Q: The target is a DUF493 domain-containing protein from Desulfovibrionaceae: MLTDQALESLRKKLEECHEWPCRYMFKFIVPQEQSHQLCAVLDMMPACERASSSGKYVSITIEEKMSSPDEVVMIYQKASTVPGVLAL

The starting binder is a nanobody, numbered sequentially: DVQLVESGGGLVQAGGSLRVSCAASGRTSSLRAVGWFRQAPGKEREFVAAIRWNGDLGYYADSVKGRFTISRDSAKNTVYLQMNSLKPEDTAVYYCAAPDERRYYSARDAEDYDYWGQGTQVTVSS

Predicted starting complex, target first:
């Protein structure tokens, strides 16, 4: 779960280290049974999905054009509503 | 390489429905996704919908959500766009497209798509 402090720190780093708009790569680890819900909540199509060796988790990579740090933060906030998701 | 051919366009009255098809041939085993884009006269090409080749969850532009449904028939190597509740502003040439197998891509960005069909005209009269 991302705290408000962690999100604000991320937003500042994004403002300092990127030019906008830019292509941003999200990577998530999610329980297999939650992968469809993650994609639906984010309303973004994965470029890549890889199952863990045990099959219990799925690595999801999404690349999208983002207009601002606030948009990136919003995506992480949406993802955090999905049980068991880990942002990398 | 992959070839994409659209079909099913035509003239339809506002409020009507139309289904367009995108038939894929060639190296279809390498397809990862299909997207639909449209271009009205004098406007930029815009994203409409996309689906993963091996998935059943569609992704849509806000302007078409609730009215359009993307689906696929893997047996026929064909992706469909069912367009309901059509409006005059839906008038455009509709293109299907696919990204190359070897790179990451943004589903909504036309520049990330490598293979394009010829387009099919959809005209919605008022």

How does it sit?

A: Every structure and binding effect here is computed, not measured. The binder's Ala33, Ala50, Arg52, Tyr59, Tyr105 and Ala107 surround Met45, in a target loop. Binder Leu57 rests on a neighboring helix and Tyr104 on the strands. Salt bridges join binder Lys65 and Arg108 to target Asp43, and binder Asp109 and Asp112 to target Arg23.

Q: Each trial makes substitutions in the parent, the best binder so far. Do Arg32 to Phe, Asn54 to Ser, Gly58 to Ala and Asp114 to Ala weaken binding?

A: Yes, it is predicted to be weaker. Arg32 only grazes target Ala47 and the others have no steady contact, so the old contacts don't explain it. The variant has no reliable pose.

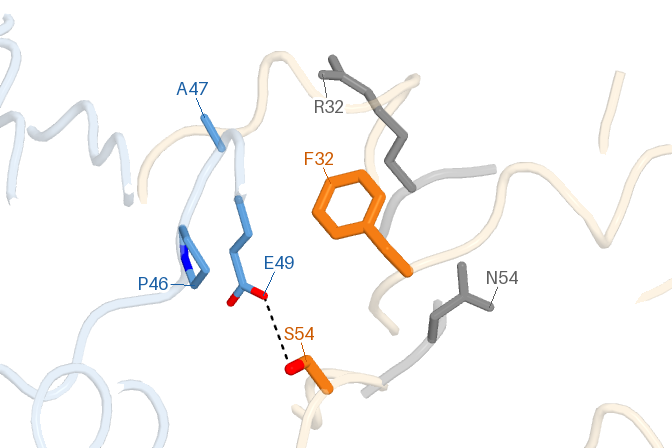
Arg32 to Phe and Asn54 to Ser near target Pro46, Ala47 and Glu49, with old side chains gray, new ones orange and target residues blue. Each close-up shows one of several predicted models, with close polar atoms joined by dashes; some don't hold up in repeat predictions, and the text doesn't count them.

Q: What's the likely effect of Arg32 to Phe, Leu57 to Ser, Tyr59 to Phe and Tyr104 to Leu?

A: Likely a loss, with no dependable pose. Leu57 covers target His36, Cys39 and Ala40, Tyr59 covers Asp43 through Met45, and Tyr104 covers Met25 and Thr61. Trimming all three may cost packing, but no single substitution can be blamed.

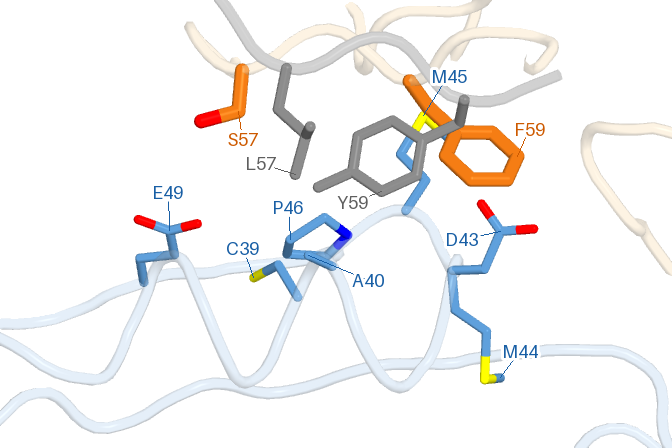
Tyr59 to Phe and Leu57 to Ser near target Cys39, Ala40 and Met45.

Q: Summarise the consequence of Arg32 to Asn, Asn54 to Ser, Ala107 to Tyr and Asp109 to Leu.

A: Enhanced predicted binding, making this the parent. In CDR3, Ala107 touches only target Met45, whereas tyrosine also reaches Met44 and Glu64 and hydrogen-bonds to the Asp43 backbone. Leu109 trades the bridge to target Arg23 for packing on target Lys65, while Asn32 and Ser54 make only glancing contact. The larger ring plausibly helps, though it isn't tested alone.

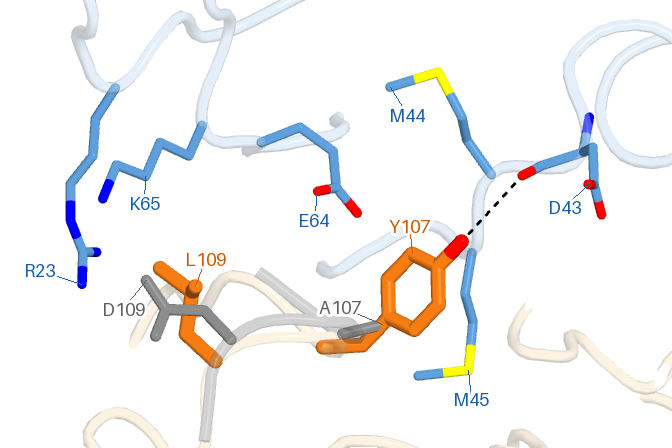
Ala107 to Tyr and Asp109 to Leu near target Arg23, Met44, Met45 and Lys65.

Q: Do Tyr104 to Lys and Ser106 to Asn weaken binding?

A: Yes, greatly, by prediction. In the parent, Tyr104 lies against target Met25, Cys48 and Thr61, and Ser106 hydrogen-bonds to the target's Glu63 backbone. The variant cannot be placed confidently, and either substitution might be responsible.

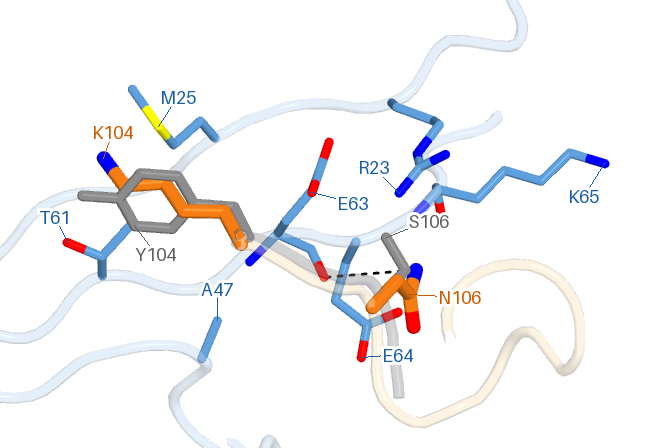
Ser106 to Asn and Tyr104 to Lys near target Met25, Thr61 and Glu63.

Q: What's the likely effect of Tyr59 to Gln, Tyr105 to Leu, Tyr107 to His and Asp112 to Ser?

A: Likely a large loss, with no trustworthy pose. Three tyrosines around target Met45 go at once, along with the charge pairing with target Arg23. Methionine packs well against aromatic rings, so dismantling that enclosure may be costly.

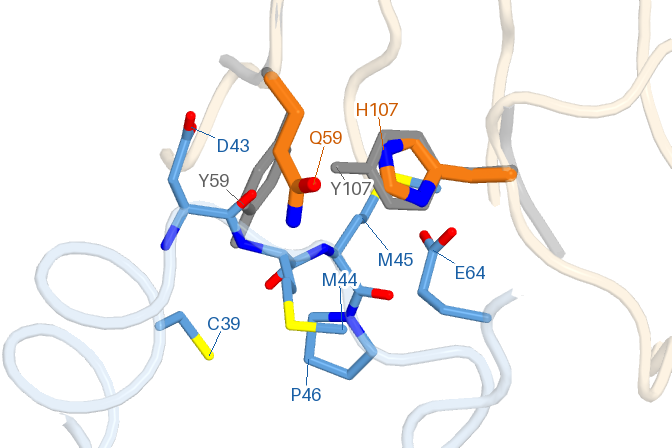
Tyr107 to His and Tyr59 to Gln, laid onto the parent's pose, near target Asp43, Met44 and Met45.

Q: Summarise the consequence of Arg52 to Leu and Ser106 to Tyr.

A: Sharply reduced predicted binding, and no settled pose. Arg52, in CDR2, hydrogen-bonds to the backbone of target Pro46 and Ala47, which leucine's side chain cannot do. Tyrosine might also crowd the place where Ser106 meets target Glu63.

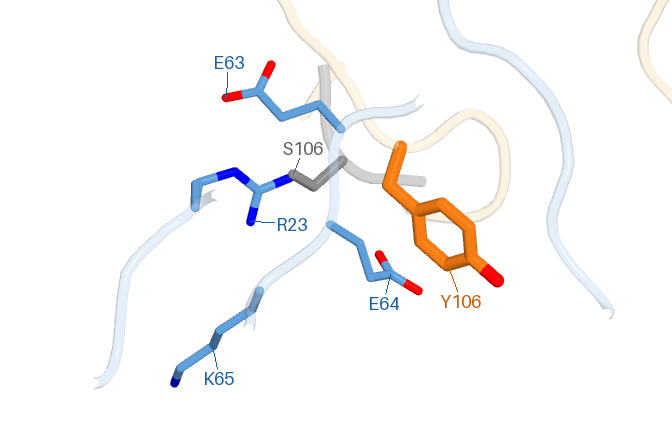
Ser106 to Tyr near target Arg23, Glu63 and Glu64.

Q: Do Ala110 to Pro and Asp114 to Pro weaken binding?

A: No, it is predicted to be stronger, and both carry forward. Neither position steadily touches the target, before or after. Elsewhere, binder Arg52 gains a salt bridge to target Glu49, and Ala33 regains its lost contact with Met45. Proline restricts the backbone and may steady CDR3.

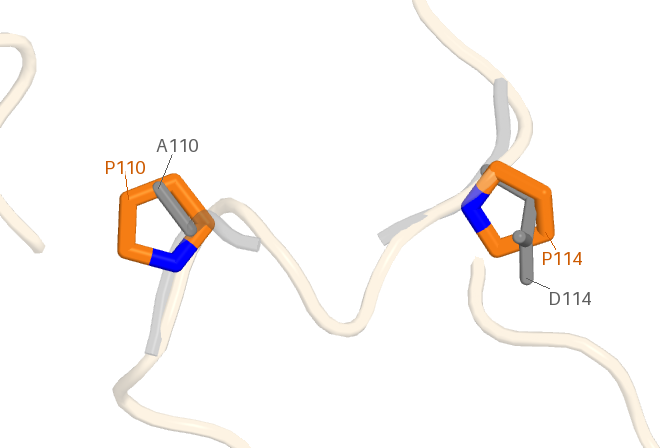
Ala110 to Pro and Asp114 to Pro, with no target residue close enough to draw.

Q: What's the likely effect of Arg52 to Met and Leu109 to Asp?

A: Likely a large loss. Methionine keeps the packing on target Met45, Pro46 and Glu49 but loses arginine's hydrogen bond and salt bridge, and binder Ser106 loses its backbone bond. Asp109 restores the bridge to target Arg23 without rescuing the design. Arg52's polar tip seems to matter.

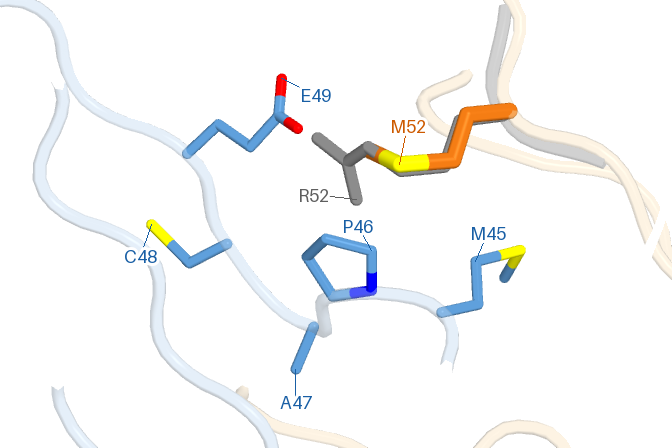
Arg52 to Met near target Met45, Pro46 and Glu49.

Q: Summarise the consequence of Glu101 to Lys and Tyr104 to Arg.

A: Essentially unaltered predicted binding, so the parent stays. Position 101 has no steady contact either way. Arg104 keeps target Met25 but exchanges Cys48 and Thr61 for Glu63, and binder Tyr105 slips off Met45. Opposing effects could be hidden in the pair.

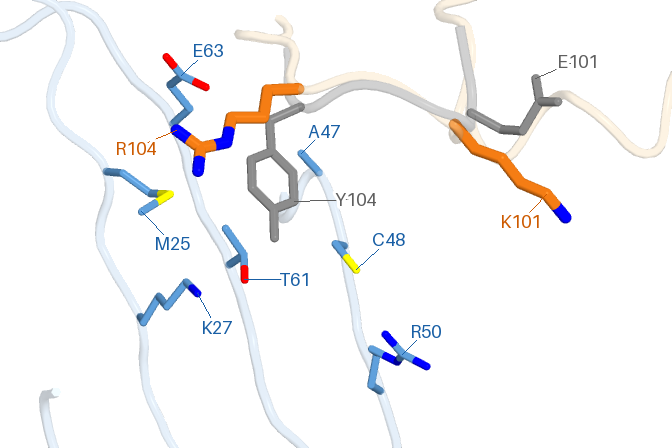
Tyr104 to Arg and Glu101 to Lys, with target Met25, Thr61 and Glu63.

Q: Does Tyr59 to Ser weaken binding?

A: Yes, it is predicted to be much weaker, with no clear pose. This lone substitution removes the CDR2 ring spanning target Asp43, Met44 and Met45. Serine keeps a hydroxyl but presumably cannot fill that space.

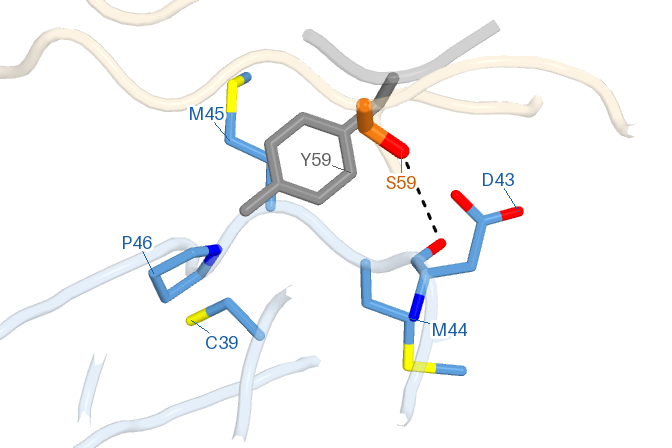
Tyr59 to Ser near target Asp43, Met44 and Met45.

Q: What's the likely effect of Tyr105 to Trp and Glu111 to Asn?

A: Likely a large loss. Tryptophan touches target Met45 and Ala47 just as tyrosine does, and position 111 gives up only a faint contact with target Arg23. The contacts don't account for so large a drop.

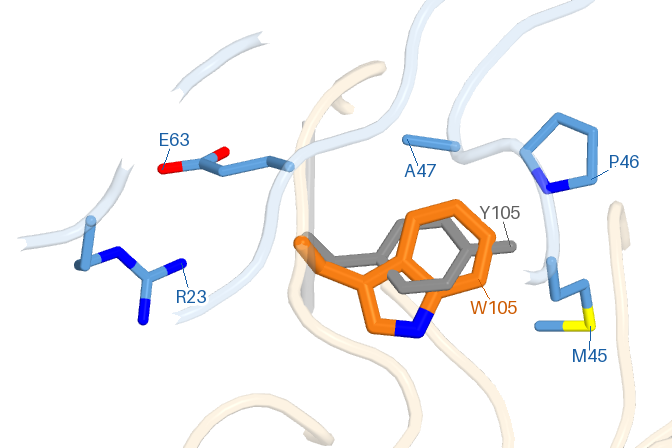
Tyr105 to Trp near target Met45 and Ala47.

Q: Summarise the consequence of Glu101 to Lys alone.

A: Enhanced predicted binding, and Lys101 joins the parent. It still has no steady contact, so the charge reversal may act through loop shape or longer-range electrostatics. This suggests that Arg104 offset its benefit earlier.

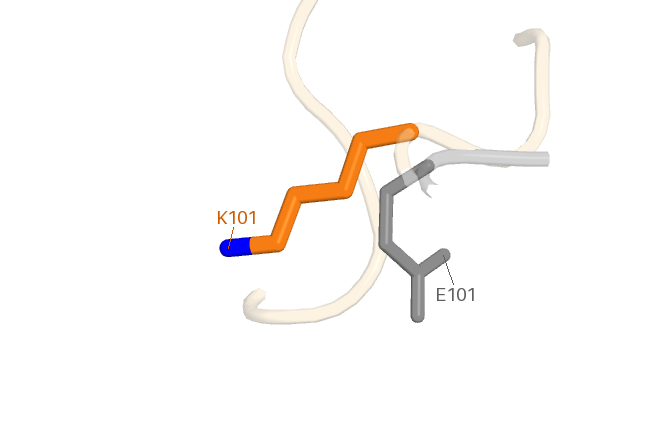
Glu101 to Lys, with no target residue close enough to draw.

Q: Does Tyr104 to Val weaken binding?

A: No, predicted binding is about the same, and tyrosine stays. Valine keeps target Met25 and Thr61 and adds Glu63, while losing Cys48 and a hydrogen bond to Lys27. Binder Arg52's salt bridge also disappears, so neither that bridge nor this ring looks essential.

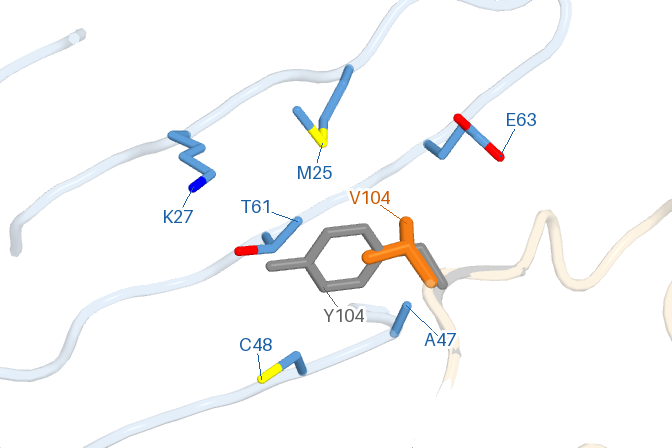
Tyr104 to Val near target Met25, Lys27 and Thr61.

Q: What's the likely effect of Leu57 to Arg?

A: Likely no real change, so leucine remains. Arginine preserves the packing on target Cys39 and Ala40 and adds a salt bridge to Asp43. That aspartate already has a partner in binder Lys65, so another may add little.

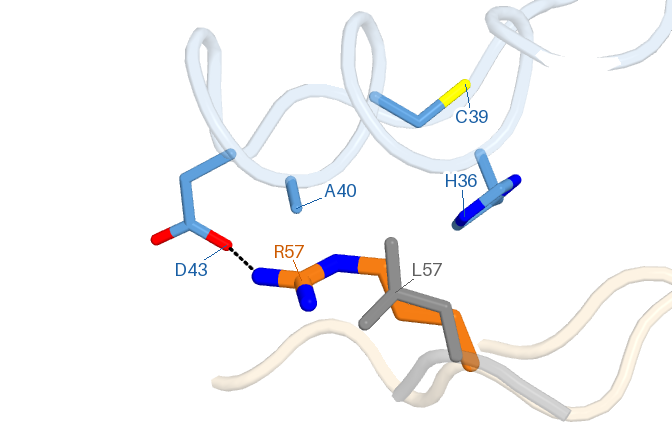
Leu57 to Arg near target Cys39, Ala40 and Asp43.

Q: Summarise the consequence of Tyr59 to Trp and Leu109 to Phe.

A: Greatly reduced predicted binding, without a credible pose. Leu109 merely brushes target Arg23, while Tyr59 lies along the Met45 loop. Tryptophan may be too bulky there, though Phe109 could share the blame.

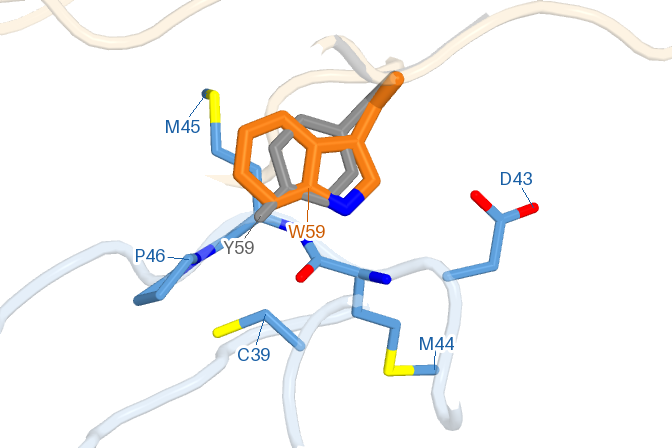
Tyr59 to Trp near target Asp43, Met44 and Met45.

Q: Does Ser106 to Gly weaken binding?

A: Yes, it is predicted to be weaker. The hydrogen bond to target Glu63's backbone gives way to light contact with Arg23 and Glu63. Binder Arg108 gains a bridge to target Glu64 and Leu109 packs on target Lys65, yet these don't compensate. Glycine may also loosen the loop.

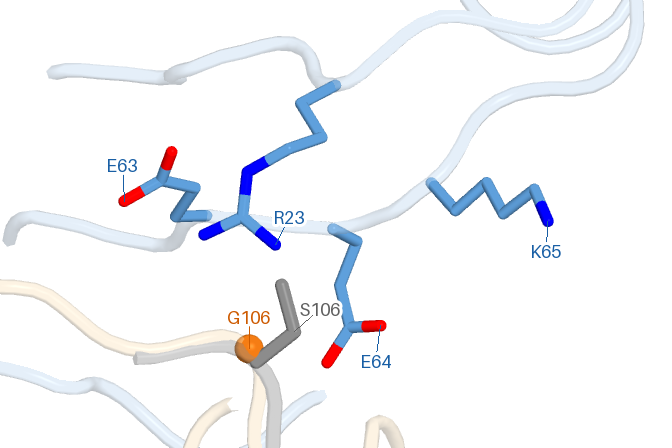
Ser106 to Gly near target Arg23, Glu63 and Glu64.

Q: Which design comes out best?

A: The parent carrying Asn32, Ser54, Lys101, Tyr107, Leu109, Pro110 and Pro114: DVQLVESGGGLVQAGGSLRVSCAASGRTSSLNAVGWFRQAPGKEREFVAAIRWSGDLGYYADSVKGRFTISRDSAKNTVYLQMNSLKPEDTAVYYCAAPDKRRYYSYRLPEDYPYWGQGTQVTVSS

It is predicted to bind far better than the start, with moderate confidence in the interface.

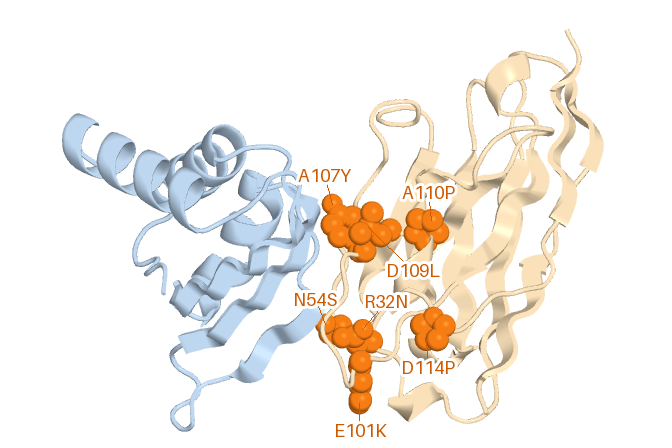
The final complex, target pale blue and binder pale orange, with side chains that differ from the start as orange spheres.

Q: What does this target want from a binder?

A: The predictions favor enclosing target Met45 and its loop with binder Ala33, Ala50, Arg52, Tyr59 and Tyr107, with Tyr105 alongside on Ala47. They favor hydrogen bonds to the target's backbone from Asn32, Arg52, Ser106 and Tyr107. Binder Lys65 and Asp112 keep salt bridges to target Asp43 and Arg23, but adding bridges brings no evident gain. Position 57 tolerates leucine or arginine, and 104 tyrosine or valine. Away from the interface, Lys101 and the proline pair are favored.

The clearest substitutions to avoid are serine at 59 and glycine at 106. Replacing Arg52, or putting tryptophan at 59 or 105, also looks unfavorable, though each appears only alongside another substitution.